User: What chemical problem does a binder face on the Arm DNA-binding domain-containing protein from Aeromonas?

Expert: The site is mostly helical and mixes greasy side chains with acidic and basic ones, so a binder has to cover nonpolar surface while accommodating nearby charges. The structures and binding effects discussed here are all computed predictions, not experimental measurements.

User: The target sequence is MPLTDTKLRALYGKPYFGKTELSDRDGLSARVTERGTITWQYRYRWQGKAARLKIGRYPDLKLADARALIPAIRGALERNEHPRVFWDKLHQKHDVTLKQCCEHFREHHLPKLRPRTVMLYKHTMQRYFEPLFIGIPVEQIPFSSWLEWFDKIGKKKRKNEGHLLRRLKSILSFCIRRNRISGSPVSFEFHSLYPLLLMCLSGELCCISKSTLLSLKV

The starting design, a 67-residue minibinder, is DKPYGVSLRELIRLIREFARTNPNNPEANQVASILMYGLMEARSARERRRIGRAFARFLRRYIRRAQ

Here is the predicted structure of the unmutated complex.
Amino acid sequence: MPLTDTKLRALYGKPYFGKTELSDRDGLSARVTERGTITWQYRYRWQGKAARLKIGRYPDLKLADARALIPAIRGALERNEHPRVFWDKLHQKHDVTLKQCCEHFREHHLPKLRPRTVMLYKHTMQRYFEPLFIGIPVEQIPFSSWLEWFDKIGKKKRKNEGHLLRRLKSILSFCIRRNRISGSPVSFEFHSLYPLLLMCLSGELCCISKSTLLSLKV
Amino acid sequence: DKPYGVSLRELIRLIREFARTNPNNPEANQVASILMYGLMEARSARERRRIGRAFARFLRRYIRRAQ
Repeated sequence: MPLTDTKLRALYGKPYFGKTELSDRDGLSARVTERGTITWQYRYRWQGKAARLKIGRYPDLKLADARALIPAIRGALERNEHPRVFWDKLHQKHDVTLKQCCEHFREHHLPKLRPRTVMLYKHTMQRYFEPLFIGIPVEQIPFSSWLEWFDKIGKKKRKNEGHLLRRLKSILSFCIRRNRISGSPVSFEFHSLYPLLLMCLSGELCCISKSTLLSLKV
Repeated sequence: DKPYGVSLRELIRLIREFARTNPNNPEANQVASILMYGLMEARSARERRRIGRAFARFLRRYIRRAQ
């Protein structure tokens, strides 16, 4: 029988003496302790052996949200990636600021570029990116902060808005590939820049046309 | 055309609306981030559609909750 929100509320934080593992659907189950602590697990097979992945706790992770995560974890299995490896990558924390991303890009990528391009990146990083969100790890920058920044550069009638976004995307993509920041969307929050950065993080989204990009501008 | 179980245009609209209506919900943001990462790592159309539908349903739920 699939779990319900009503059942979970009845179990949570109360003495419990029933089955320690209650099944839901698609491999999701809830492990319930004697004190009513509820932990979400994903059950799967890896190379013929049964395994379990802890994905969170109720009520911090509600039933509908736990269910929503299963397709992504199943996707890792389908591409032959161990679910624990996939999960651990998503929870790796990086304390890297935008300025530090620029510093890594300058040190490791700029020497490979043409002199004109190097000059443009140095100017853009120094003028627009390095002073942005000082002291805040990229992964912690709120959506509202990105939105304010995009509004500011868009309202000022800046001719180089498209170039700024393109260069920002290049720097962040480089840092993701070098594991300096997580490939997780957490580092970008849900802001108007995020659709543009999706093209960089997945080959499946790189086919967005220029007209589509223009409709996404802030 | 629905390459992600929804159109790309619809998915982007949902992401923007979710971000506007749920700016300070770290639990929701974590789930959204996991789903987005899974979507970007997907290697098959079936995988993309399955994850995309889950993501769209999740986004719509939180948008409604904020109203």

What does R50->H do in the binder's third helix?

Expert: Predicted affinity decreases. R50 lies against the target's P71 and R74 and forms a salt bridge with its E78. Histidine is shorter and mostly neutral, so it probably cannot keep that pairing, and the variant has no reliable pose.

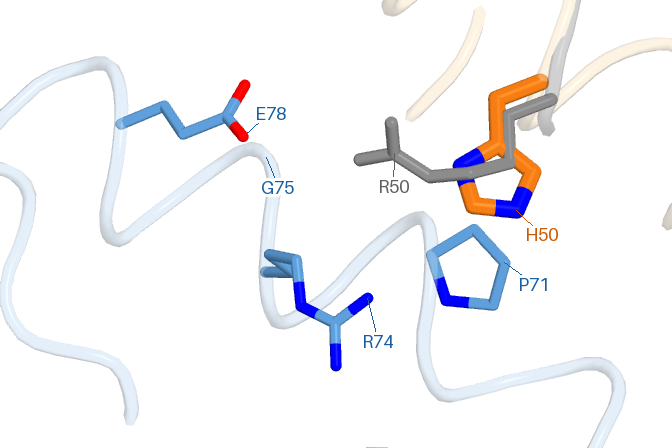
R50->H beside target P71, R74 and E78, with the old side chain gray, the new one orange and target residues blue. Only one of the repeated predictions is pictured each time, with dashes for its possible hydrogen bonds; the text counts only contacts that most of the models share.

User: And F18->N, in the first helix?

Expert: This is expected to hurt. The binder's F18 rests against the target's F190, an aromatic pairing that a small polar amide is unlikely to replace. No dependable placement emerges, and the starting sequence remains the working design.

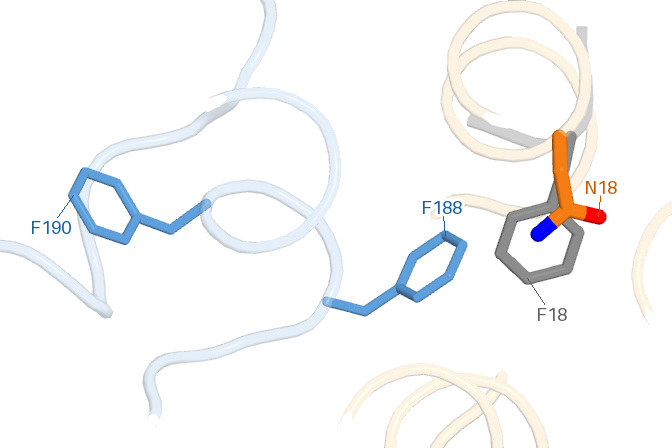
F18->N with target F188 and F190.

User: How does M40->Q fare in the second helix?

Expert: It is predicted to strengthen binding, and becomes the working design. Methionine touches target L198, whereas glutamine meets target H191 as the binder shifts. A polar group of similar reach may suit this neighborhood better.

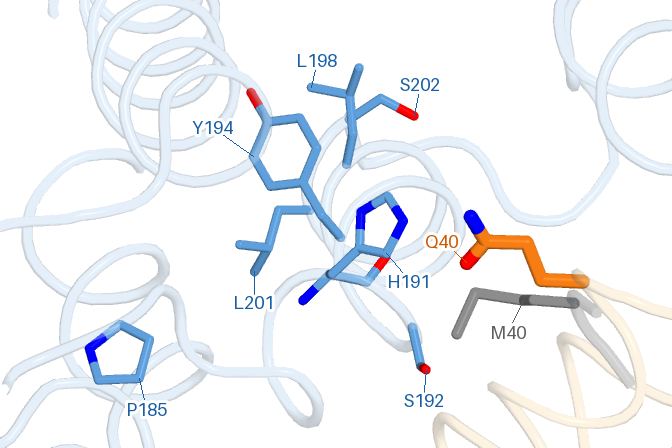
M40->Q with target H191, S192 and L198.

User: What about Q40->N together with R61->F?

Expert: Predicted affinity decreases sharply, and the pose becomes uncertain. Asparagine shortens the side chain that reaches target H191. In the third helix, phenylalanine replaces an arginine that touches target A64 and forms a salt bridge with target D65. Either change could be responsible.

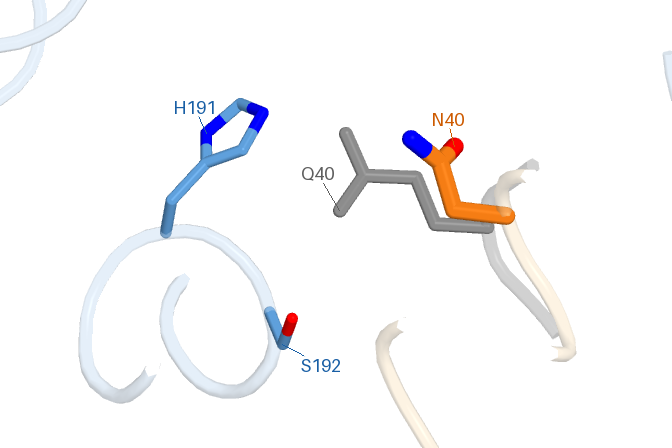
Q40->N near target H191 and S192, overlaid on the earlier design's pose.

User: What happens with A19->V in the first helix?

Expert: It is predicted to be very harmful. The binder's alanine nestles against target F143 and L147, and with valine there is no convincing pose. The space may be too tight for a branched side chain, and valine also favors helices less.

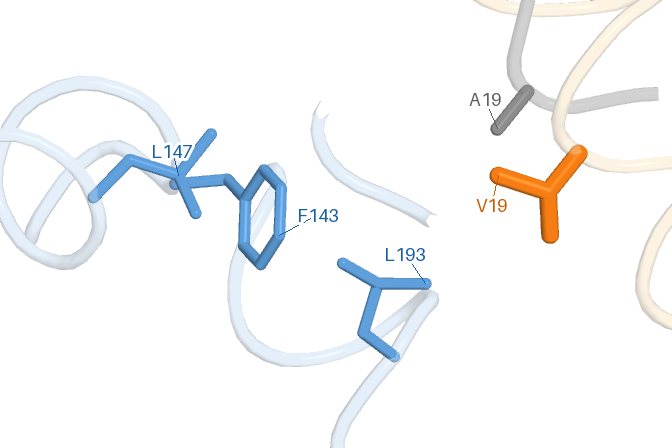
A19->V with target F143, L147 and L193.

User: And N22->I, in the loop after that helix?

Expert: This is expected to reduce affinity, although neither residue makes lasting contact with the target. The binder shifts, bringing its E27 near target D60 and its R43 near target R79. These like-charge pairings may contribute, but local contacts offer no explanation.

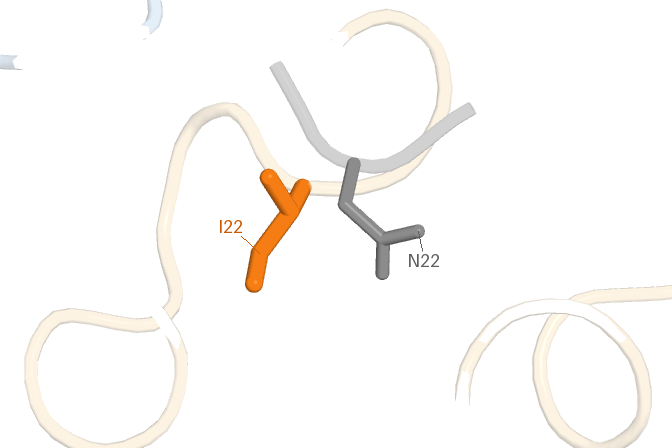
N22->I, with no target residue close enough to be drawn.

User: What does Q30->R do in the second helix?

Expert: Predicted affinity increases, so the working design takes on R30. Glutamine hydrogen-bonds to target H91, while arginine only grazes H91 and E189. The benefit may come from the accompanying shift, which brings binder L35 against target L69 and binder Y37 against target H191 and S192.

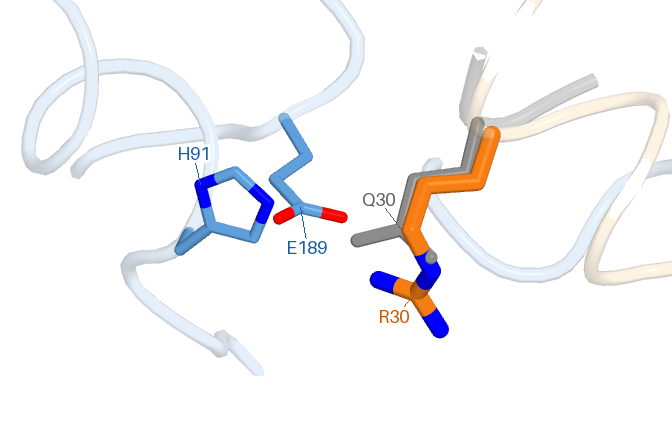
Q30->R with target H91 and E189.

User: How about N29->Q with V31->I, in the same helix?

Expert: The pair is predicted to weaken binding greatly. Beforehand, binder N29 skims target F143 and binder V31 sits against target L69. Each substitution adds a carbon, and the variant has no trustworthy pose to show whether either causes crowding.

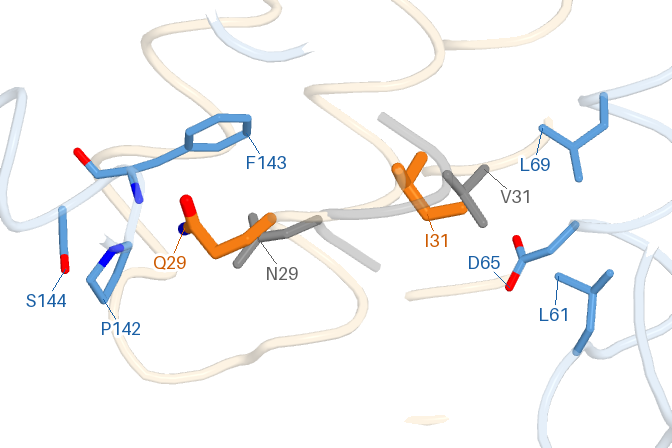
N29->Q and V31->I near target F143 and L69, overlaid on the earlier design's pose.

User: And N29->Q alone?

Expert: It is expected to hurt badly, again leaving the pose unresolved. Asparagine's faint contact with target F143 does little to explain why. Since this substitution suffices for a large loss, the effect of V31->I stays unknown.

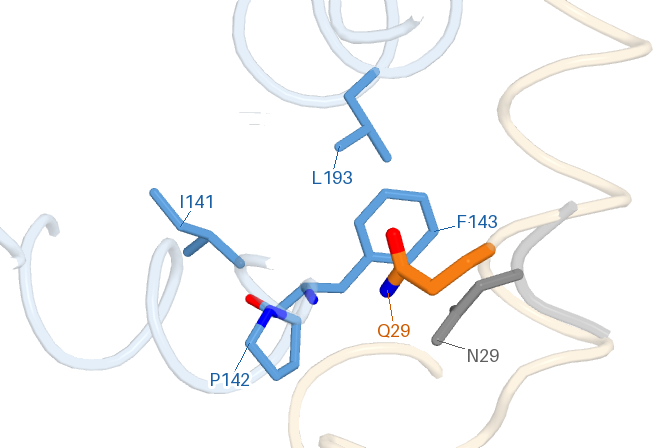
N29->Q near target I141, P142 and F143, overlaid on the earlier design's pose.

User: What about G38->A plus E41->Q, further along that helix?

Expert: Together they are expected to enhance affinity, and both enter the working design. Glycine hardly reaches target A72 and F86, whereas alanine settles against A72 and may also steady the helix. E41 leans on target R79, and Q41 makes a backbone hydrogen bond with it. The shift costs some contacts elsewhere, including binder A19 with target L147. Neither substitution can be credited separately.

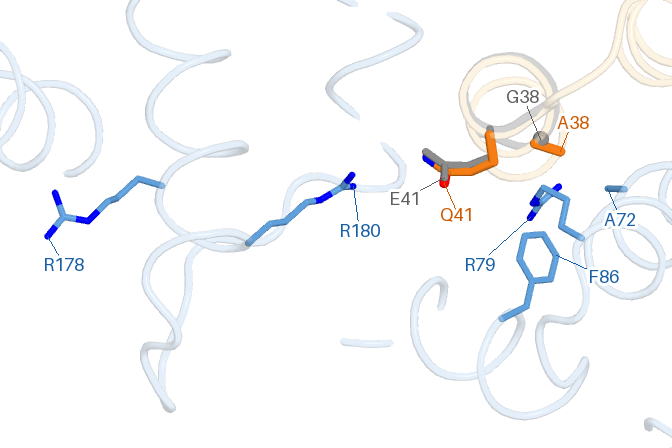
G38->A and E41->Q with target A72, R79 and F86.

User: How does R50->F fare?

Expert: Predicted affinity decreases steeply. Phenylalanine keeps the contact with target P71 but gives up the salt bridge to target E78. As the binder moves, its I34 leaves target W87 and its Q41 loses the bond with target R79. Taken with the histidine variant, this suggests that arginine's reach and charge outweigh any repulsion from target R74.

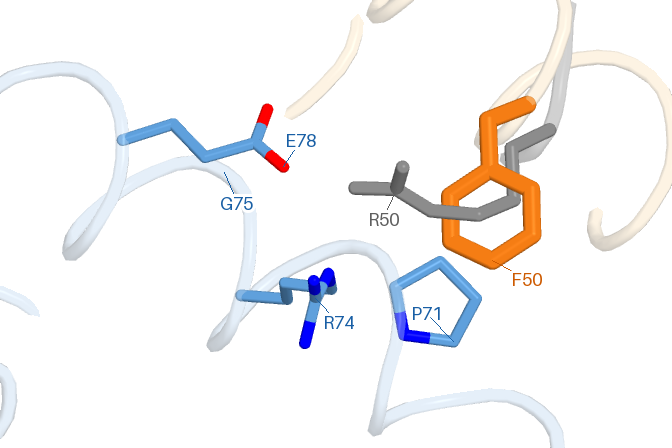
R50->F with target P71, R74 and E78.

User: And R16->F, in the first helix?

Expert: It is predicted to be harmless, with no clear gain, so the working design keeps arginine. R16 only brushes target L147 and E204. Phenylalanine lies against target S202, but the pose shifts and binder Q41 loses its bond with target R79, so the changes may cancel.

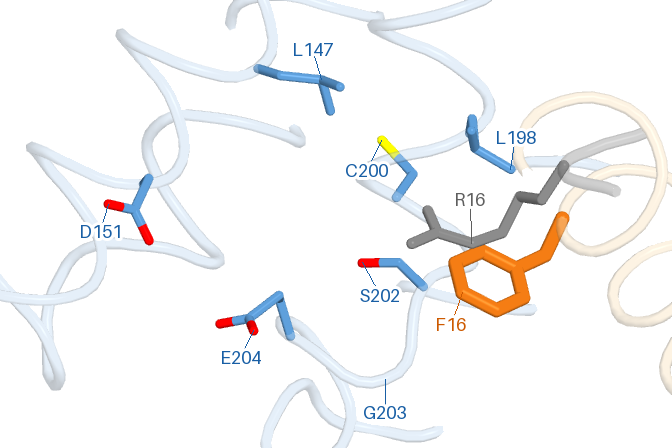
R16->F with target L147, S202 and E204.

User: What happens when E27->R is combined with N29->Q?

Expert: The combination is predicted to be helpful and is carried forward. Binder E27 sits at the fringe of the equally negative target D60, whereas R27 forms a salt bridge with it. N29 has no stable contact at this stage, but Q29 hydrogen-bonds to the backbone of target I141 and F143 and lies against P142 and F143. Binder I12 and I15 also gain target C200, while binder M36 and Y37 each lose a contact.

Given the earlier N29->Q result, the new salt bridge may position the helix so that glutamine fits. However, E27->R is not tested alone, and positions 38 and 41 have also changed since then.

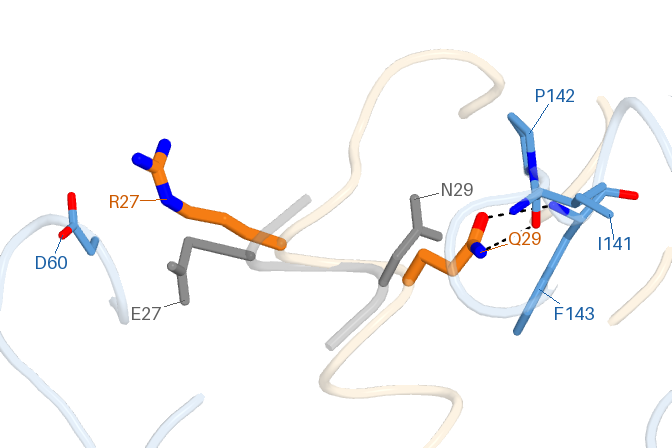
E27->R and N29->Q with target D60, I141, P142 and F143.

User: What does I34->L do, midway along the second helix?

Expert: It is expected to reduce affinity severely. The binder's isoleucine fits among target L69, W87 and L90, and with leucine no reliable pose is found. The two are isomers, which suggests that this cluster is sensitive to where the side chain branches.

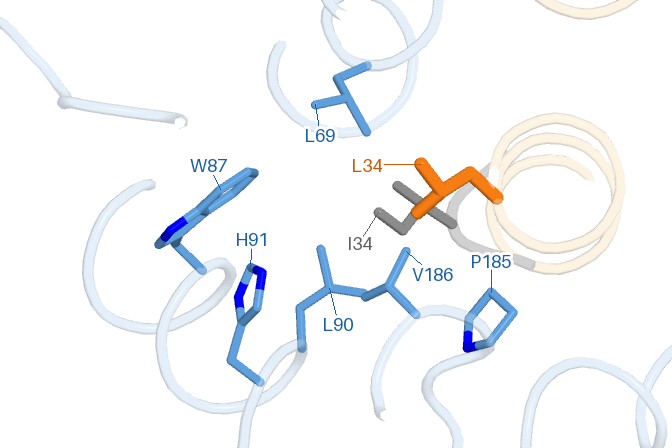
I34->L with target L69, W87 and L90.

User: And V31->M?

Expert: This is predicted to weaken binding considerably. Valine touches target L69, and methionine reaches both L69 and D65. The binder moves and gains a few contacts, but its I12 and I15 lose target C200 and its R16 loses target L147. The longer side chain may lever the first helix out of place.

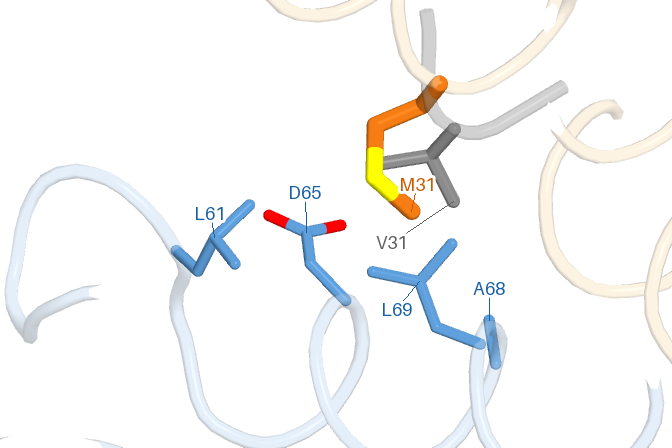
V31->M with target D65 and L69.

User: Which design comes out best overall?

Expert: It is the one carrying E27->R, N29->Q, Q30->R, G38->A, M40->Q and E41->Q. Its predicted binding is much stronger than the starting design's, and its interface is modelled with confidence.

Its sequence is DKPYGVSLRELIRLIREFARTNPNNPRAQRVASILMYALQQARSARERRRIGRAFARFLRRYIRRAQ

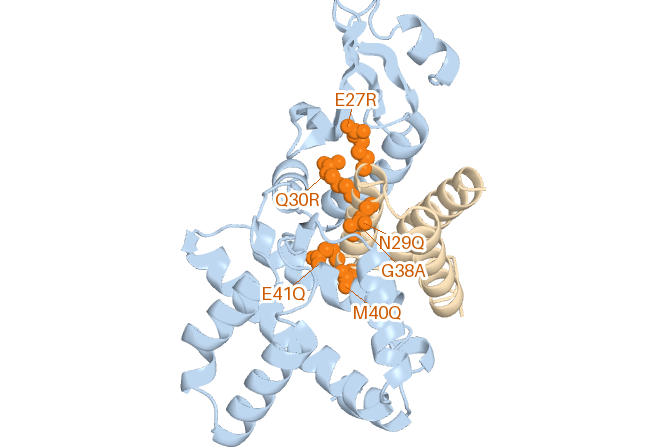
The final complex, with the target pale blue, the binder pale orange and side chains that differ from the start as orange spheres.

User: So what does this target want from a binder?

Expert: The predictions favor closely fitted nonpolar side chains: binder I34 among target L69, W87 and L90, V31 against target L69, and F18 and a small A19 against target F143 in the final pose. Around them, they favor arginines facing acids, with binder R50 at target E78 and, on less direct evidence, R27 at D60 and R61 at D65.

Long polar side chains suit the second helix. In the final model, binder R30 hydrogen-bonds to target H91, and Q40 to the backbone of target S192 and L193. A38 with Q41, and Q29 with R27, are supported only as pairs.

The predictions argue against extra bulk at binder positions 19 and 31, leucine at 34, asparagine at 18, isoleucine at loop position 22, rings in place of R50, and Q29 without its accompanying changes.